Interviewer: The target is an HPF/RaiA family ribosome-associated protein from Streptomyces, or possibly one domain of it: MTSDKAQATPTVRLRSDGPVDKDTLDYARAKVDAVVSRPGLPAVTGEVRIVRAARHAEHPWLATADLRVGGHQVVVLAEEATGREVVDKLQDRLRRQTDKAAHAWDDGHRAAAPPWRGGRQSA

The starting binder is a nanobody of 124 residues: EVQLLESGGGEVQPGGSLRLSCAASGFTSGYIVRSWYRQAPGKQREWVSTIDLNGDIDYAESVKGRFTISRDNAKNTLYLQMSSLRAEDTAVYYCARRLFAHIGGRIEPTEKVWGQGTLVTVKP

This is the structural model for those sequences.
């Protein structure tokens, strides 16, 4: 019933639009995974998108990430001249923003923790 | 519709400083990425610096340590503080803005909006 792709579906989905080559997508997969799989991060879910615009001459490569890091939304955008550059910039920005979100998550859990150990997350 | 207007260009001695401004008119909503680009005579337009929606800042290697990008959201203005200027910094400088709209559960880029440019000349 399910394919091998569905069996190994990552928690951070990678998508593409426009003429994005496989090498760029493979590179993006590896670079995103290197950030979101780091030990010490809360659970990371969401979507990364690599877009190559057919019309734009100067910077046709765009990347977006719309992620949840332990419940905190992280939105990252990048725009570059090449696919490799846009992926590198995306990875850099994701690392910074996921670190920031992870620190906020830790602080929120310490500040909101009930008297027993561990945190309770509430609205 | 958004219009961008750069100012602050001019002539400066090597080692000098200039501050460029980019005022945006009009109202926008969504995720906005703001950038500076430059184009030297006979060359392709090249990226200089970007500040994203989160305040994360990146610079081209050629300007890192010498240029500082900043923004004032209340005045809808983007800045580029340039210091330790060199002859190779001579170019027309453009600000640019790209909106990423959240449409149908996806973040969709729009076309980039450009200013008209402001000339920076670093004299020998």
């Amino acid at each position: 019933m399910t394919s091998d792709k569905a069996q190994a579906t990552p928690t951070v989905r990678l998508r593409s639009d426009g003429p994005v080559d496989k090498d760029t997508l493979d590179y993006a997969r590896a670079k995103v995974d290197a950030v979101v799989s780091r030990p010490g991060l809360p659970a990371v879910t969401g979507e990364v998108r690599i877009v190559r615009a057919a019309r734009h001459a100067e910077h046709p490569w765009l990347a977006t990430a719309d992620l949840r890091v332990g419940g905190h939304q992280v939105v990252v955008l990048a725009e570059e001249a090449t696919g490799r550059e846009v992926v590198d910039k995306l990875q850099d920005r994701l690392r910074r923003q996921t670190d920031k979100a992870a620190h906020a998550w830790d602080d929120g859990h310490r500040a909101a923790a009930p008297p027993w150990r561990g945190g309770r997350q509430s609205a | 519709e958004v219009q961008l207007l750069e100012s602050g260009g001019g002539e400066v001695q090597p080692g000098g400083s200039l501050r460029l401004s980019c005022a945006a008119s009009g109202f926008t909503s969504g995720y906005i990425v703001r950038s500076w680009y430059r184009q030297a005579p006979g060359k392709q337009r090249e990226w200089v610096s970007t500040i994203d929606l989160n305040g994360d800042i990146d610079y081209a290697e050629s300007v890192k340590g010498r240029f500082t990008i900043s923004r004032d959201n209340a005045k809808n203005t983007l800045y580029l503080q340039m210091s330790s200027l060199r002859a190779e910094d001579t170019a027309v400088y453009y600000c640019a803005r790209r909106l990423f709209a959240h449409i149908g559960g996806r973040i969709e880029p729009t076309e980039k909006v450009w200013g008209q440019g402001t000339l920076v000349t670093v004299k020998p």

Where do the two meet?

Designer: The structures and outcomes here are all computed, so they reflect a model's assessment of the interface and no measurement. Numbering runs sequentially along each chain, without an antibody scheme.

The target's strands present a hydrophobic patch of L62, V75 and L77, with acidic D66 and E79 nearby. A helical surface adds basic K89, R93 and R96, along with Q97. The binder covers the patch with residues including Y31 in CDR1, L53 in CDR2 and F100 in CDR3. Its D56 and D58 face the basic residues, and its framework rests against target H59.

Interviewer: The first step makes L53F and D56E, both in the binder's CDR2. What happens?

Designer: Predicted affinity increases greatly, and this becomes the working design. F53 lies against target V75 and L77, as the leucine does, but offers a broader surface. E56 keeps the salt bridge to R96 and the hydrogen bond to Q97, and its longer chain also lies along R93 and R96. Contacts rearrange elsewhere too: binder H102 gains a hydrogen bond to target D66, while binder V33 leaves L77. Better packing is a plausible cause, but neither edit can take the credit alone.

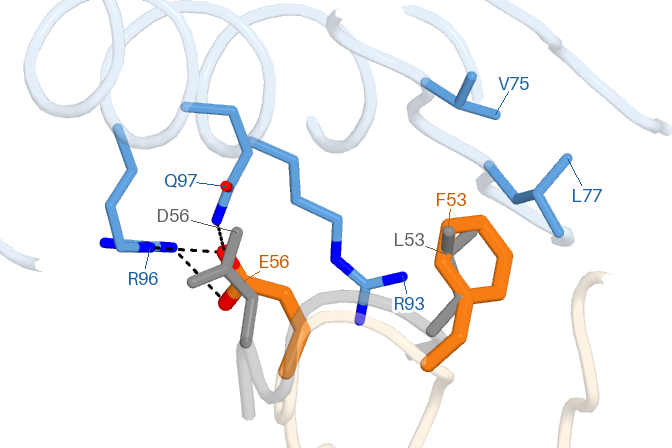
Binder edits L53F and D56E, with old side chains in gray, new ones in orange, and target V75, L77, R93, R96 and Q97 in blue. These views use one predicted model apiece and draw its polar contacts as dashes; the text counts only contacts that most of the models share.

Interviewer: What about Y31L in CDR1 with R98S in CDR3?

Designer: That variant is far less likely to bind, by the model. In the working design, Y31 touches target V75 and R98 forms a salt bridge with E79. Leucine gives up the ring and serine the charge. Either loss could matter, but the variant cannot be placed reliably, so its contacts are unknown.

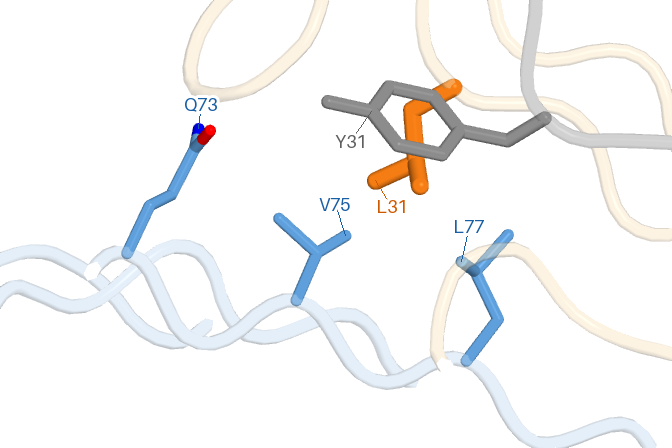
Binder edit Y31L beside target Q73, V75 and L77.

Interviewer: And Y31K together with N54D in CDR2?

Designer: The predicted effect is strongly negative, again without a dependable structure. Lysine brings a charge to a position facing hydrophobic V75. Binder N54 hydrogen-bonds to the backbone of V75 and rests against Q97. If its amide is the donor in that bond, aspartate could not stand in for it, though this step cannot separate the edits.

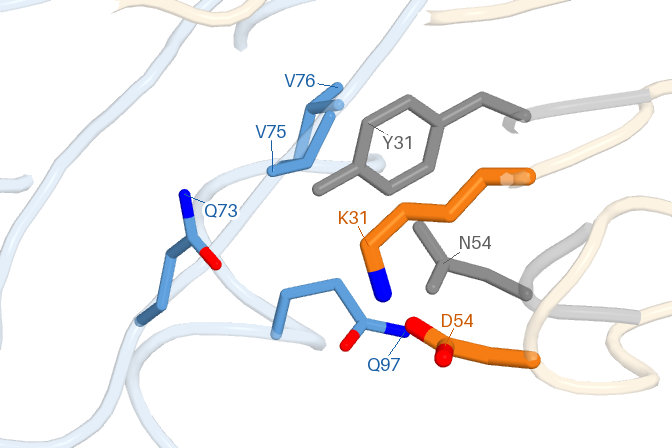
Binder edits Y31K and N54D with target Q73, V75, V76 and Q97.

Interviewer: How does F100R in CDR3 fare?

Designer: It is predicted to be highly deleterious. F100 covers target L62 and L77, whereas the arginine variant finds no convincing placement. I infer that these leucines are better matched by a nonpolar ring than by a charged group that is costly to bury, even with acidic E79 nearby.

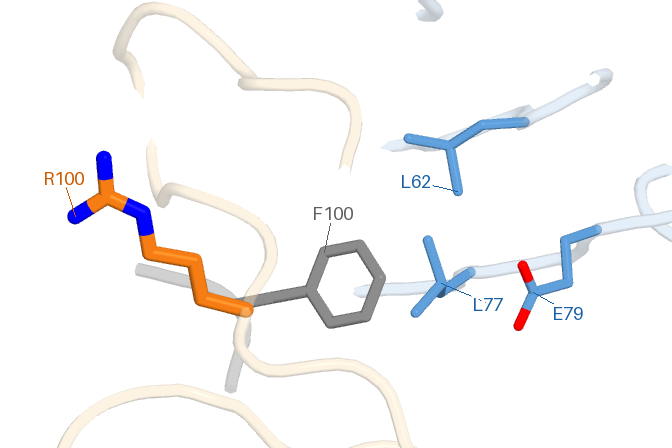
Binder edit F100R near target L62, L77 and E79.

Interviewer: Back in CDR2, what does F53P do?

Designer: Predicted affinity decreases. The phenylalanine's contacts with target V75 and L77 disappear, and proline makes no lasting ones of its own. Its small ring probably cannot reach the patch, and it may also constrain the loop's backbone.

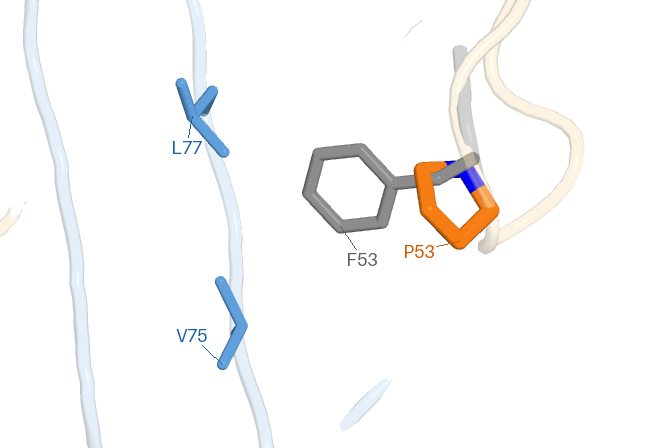
Binder edit F53P with target V75 and L77.

Interviewer: What about N54Q, one position along?

Designer: By the model, the binder becomes much less likely to bind. The contacts do not explain this: glutamine keeps the bond to the V75 backbone, still touches Q97 and even adds a hydrogen bond to it. The extra methylene may be awkward to fit, but that is a guess. An added hydrogen bond does not guarantee a better design.

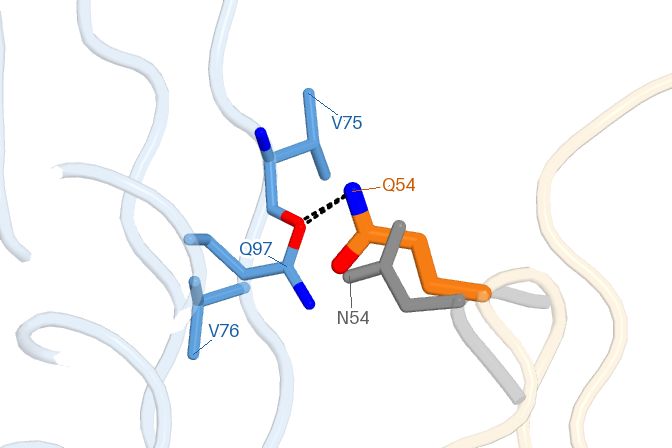
Binder edit N54Q alongside target V75, V76 and Q97.

Interviewer: The next step pairs F100S with I107L, both in CDR3. How does it compare?

Designer: Predicted affinity falls steeply, and no trustworthy complex emerges. Serine is too small and polar to replace F100 over target L62 and L77, while leucine reshapes a side chain that sits against T64, D66 and V75. The F100R result makes the missing ring a suspect, but this pair alone cannot settle that.

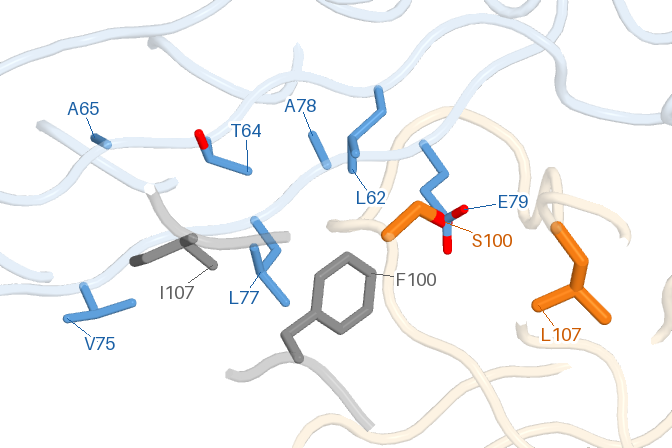
Binder edits F100S and I107L, laid onto the earlier design's pose, with target residues including L62, T64, V75 and L77.

Interviewer: What comes of D58Y in CDR2?

Designer: The predicted effect is large and negative. D58 forms salt bridges with target K89 and R93. Tyrosine lies against R93 and hydrogen-bonds to it, but has no charge to offer. Binder E56 also loses its packing against R93, while gaining a salt bridge to target K100. These new contacts apparently do not make up for the lost carboxylate.

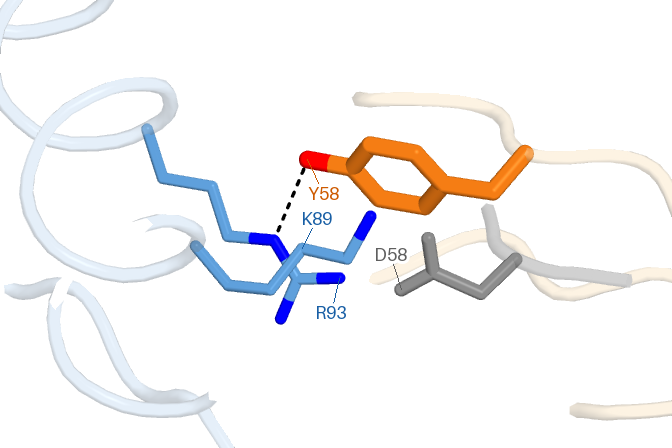
Binder edit D58Y facing target K89 and R93.

Interviewer: Suppose the same loop takes N54F and E56F.

Designer: The pair is predicted to be deleterious. F54 touches target V75 but lacks the backbone hydrogen bond. F56 spreads over R93, R96 and Q97 without the glutamate's salt bridge or hydrogen bond, and neighboring binder F53 comes away from V75 and L77. Extra aromatic surface seems a poor trade for those interactions.

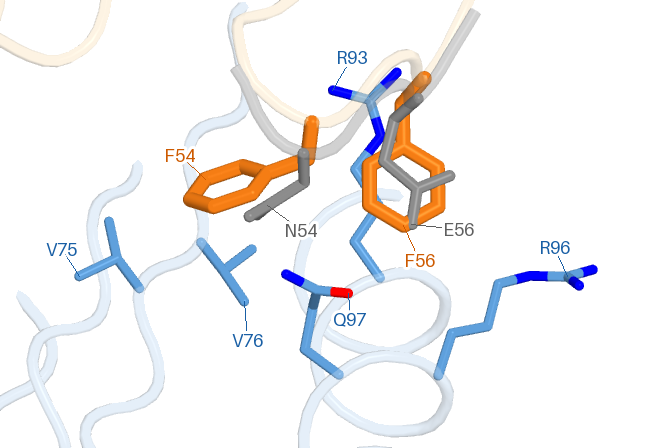
Binder edits N54F and E56F with target V75, V76, R93, R96 and Q97.

Interviewer: And D52L, also in CDR2?

Designer: Predicted affinity drops sharply. D52 makes a salt bridge with target R93 in the working design, and the leucine variant has no reliable bound arrangement. As at position 58, removing an acid opposite the basic surface is the likely cost.

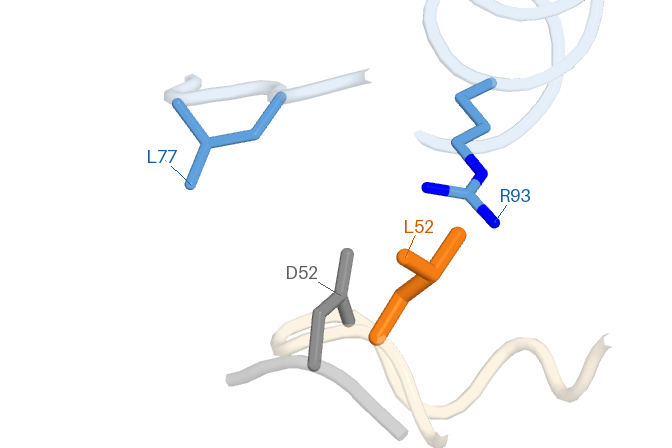
Binder edit D52L, overlaid on the earlier design's pose, with target L77 and R93.

Interviewer: What does A101Q in CDR3 do?

Designer: It is predicted to be beneficial, so it joins L53F and D56E in the working design. Neither alanine nor glutamine makes a consistent contact with the target, which leaves the gain unexplained. An effect on the loop's shape is one possibility.

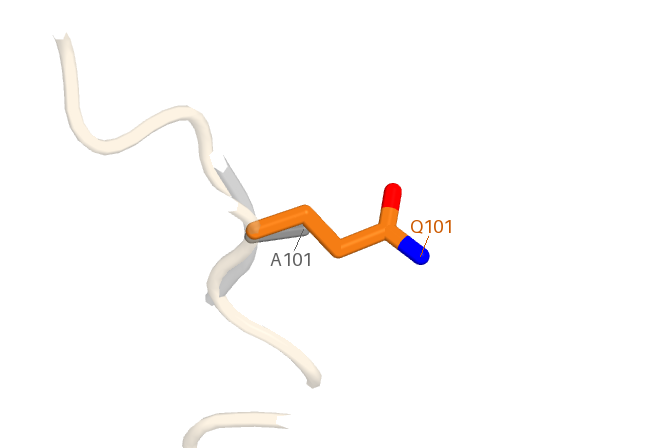
Binder edit A101Q, with no target residue close enough to be drawn.

Interviewer: On that background, how does F53Y fare?

Designer: The model rates it less likely to bind. Tyrosine adds only a hydroxyl, yet it does not maintain the phenylalanine's contacts with target V75 and L77. The polar tip may sit poorly there, so being aromatic does not appear to be enough.

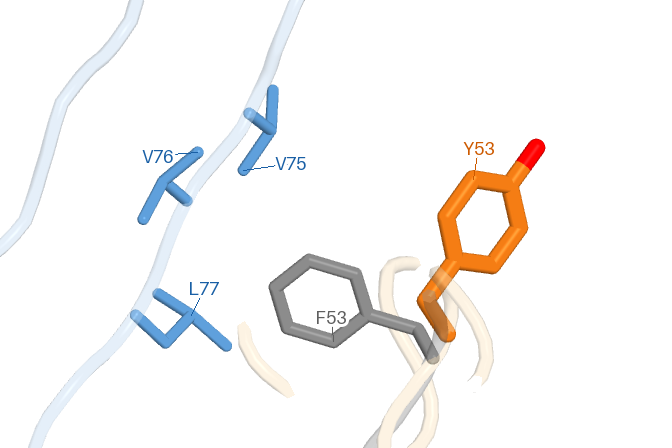
Binder edit F53Y near target V75, V76 and L77.

Interviewer: What about F53I combined with N54G?

Designer: Together they are predicted to be strongly deleterious, and the binder's position becomes uncertain. Isoleucine replaces the ring over V75 and L77 with a shorter, branched group. Glycine removes the amide that bonds to the target backbone and may loosen CDR2. Either or both could be responsible.

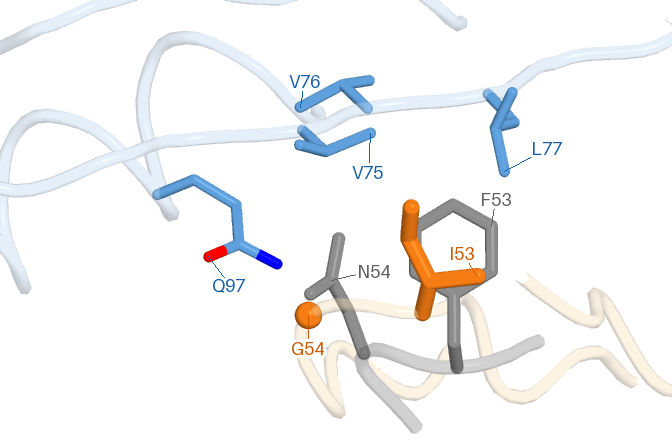
Binder edits F53I and N54G with target V75, V76, L77 and Q97.

Interviewer: D58Y comes up again, now with Q101 present. What is the result?

Designer: Predicted affinity again decreases greatly. The salt bridges to target K89 and R93 give way to simple packing against R93. The binder shifts, its framework W47 leaves target H59, and its E56 no longer lies along R93. D58 does sit near the like charge of target E80, but relieving that repulsion seems worth less than the salt bridges.

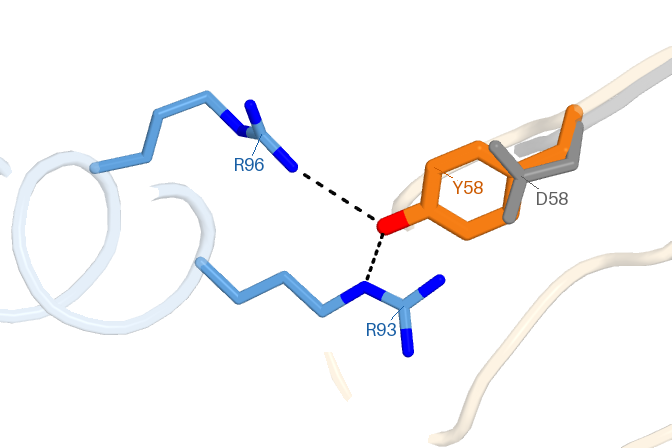
Binder edit D58Y, with the old binder laid onto the new pose, beside target R93 and R96.

Interviewer: And I107L by itself?

Designer: The predicted effect is positive, and the working design takes it on. Isoleucine sits against target T64, D66 and V75, whereas leucine only grazes them, and the binder shifts. Lighter contact does not explain the gain, although the different branching may let the rest of the interface settle better. The result also suggests that F100S was the harmful half of the earlier pair, with the caveat that the backgrounds differ at position 101.

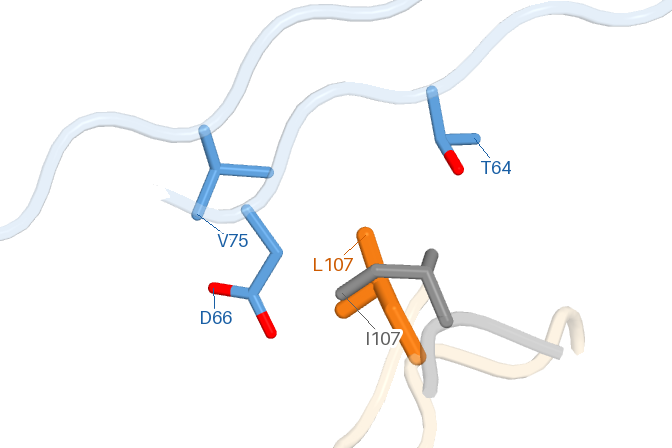
Binder edit I107L with target T64, D66 and V75.

Interviewer: How does D58F in CDR2 compare with that design?

Designer: It is far less likely to bind, according to the model. Phenylalanine rests on target R93, but the aspartate's salt bridges to K89 and R93 are gone. Binder E56 loses its own salt bridge and packing with R93, though it gains a hydrogen bond to Q97. With or without a hydroxyl, a ring appears unable to replace the charge.

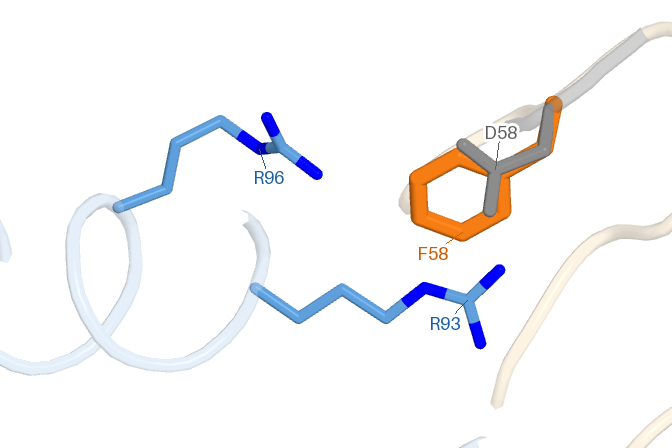
Binder edit D58F, with the old binder overlaid on the new pose, near target R93 and R96.

Interviewer: What happens with R98T in CDR3?

Designer: Predicted affinity decreases, so R98 stays. Arginine reaches target E79 to form a salt bridge, while short, neutral threonine has no persistent contact with the target. Losing that charge pair is the probable cause, and it may have contributed in the step containing R98S too.

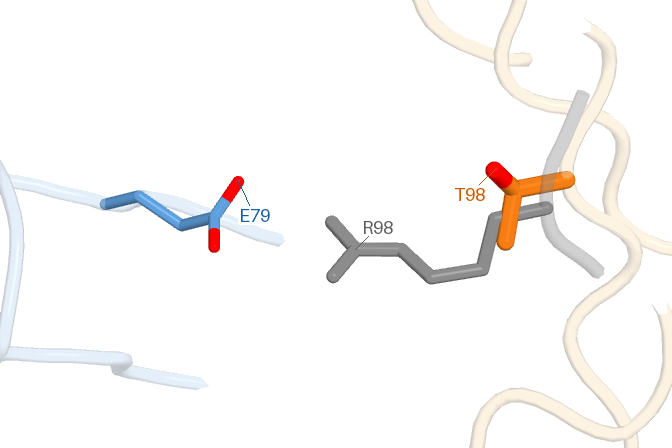
Binder edit R98T with target E79.

Interviewer: Which variant ranks highest overall?

Designer: The one carrying L53F, D56E, A101Q and I107L. By the model, it is far more likely to bind than the start, and its interface is predicted with confidence.

Its sequence is: EVQLLESGGGEVQPGGSLRLSCAASGFTSGYIVRSWYRQAPGKQREWVSTIDFNGEIDYAESVKGRFTISRDNAKNTLYLQMSSLRAEDTAVYYCARRLFQHIGGRLEPTEKVWGQGTLVTVKP

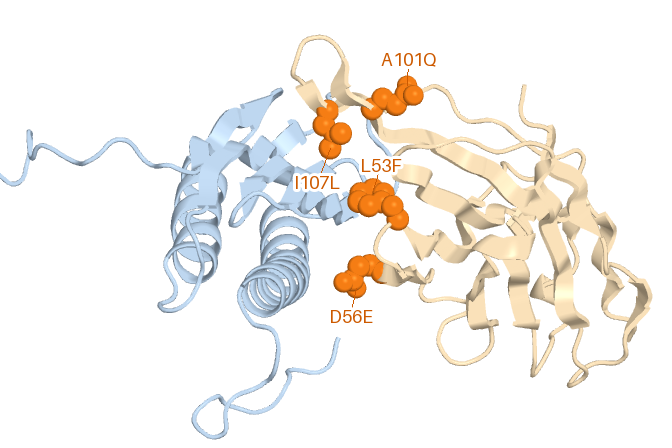
The whole final complex, with the target in pale blue, the binder in pale orange and the side chains that differ from the start as orange spheres.

Interviewer: So what does this target want from a binder?

Designer: The predictions favor an acidic CDR2 opposite target K89, R93 and R96, with aspartate at binder positions 52 and 58 and glutamate at 56. Over the hydrophobic strand patch they favor phenylalanine at 53 and 100, although the gains from F53 and E56 are only seen together. Binder Y31 covers that patch too, but is never changed alone.

They also favor asparagine at 54, bonded to the backbone of target V75, and arginine at 98, paired with target E79. Glutamine at 101 and leucine at 107 raise predicted affinity for reasons the contacts leave open.

The predictions argue against trading the CDR2 acids for hydrophobic or aromatic groups, putting proline or tyrosine at 53, placing a charged or small polar residue at 100, or using a short, neutral one at 98. At 54, even the conservative edit to glutamine carries a large predicted cost.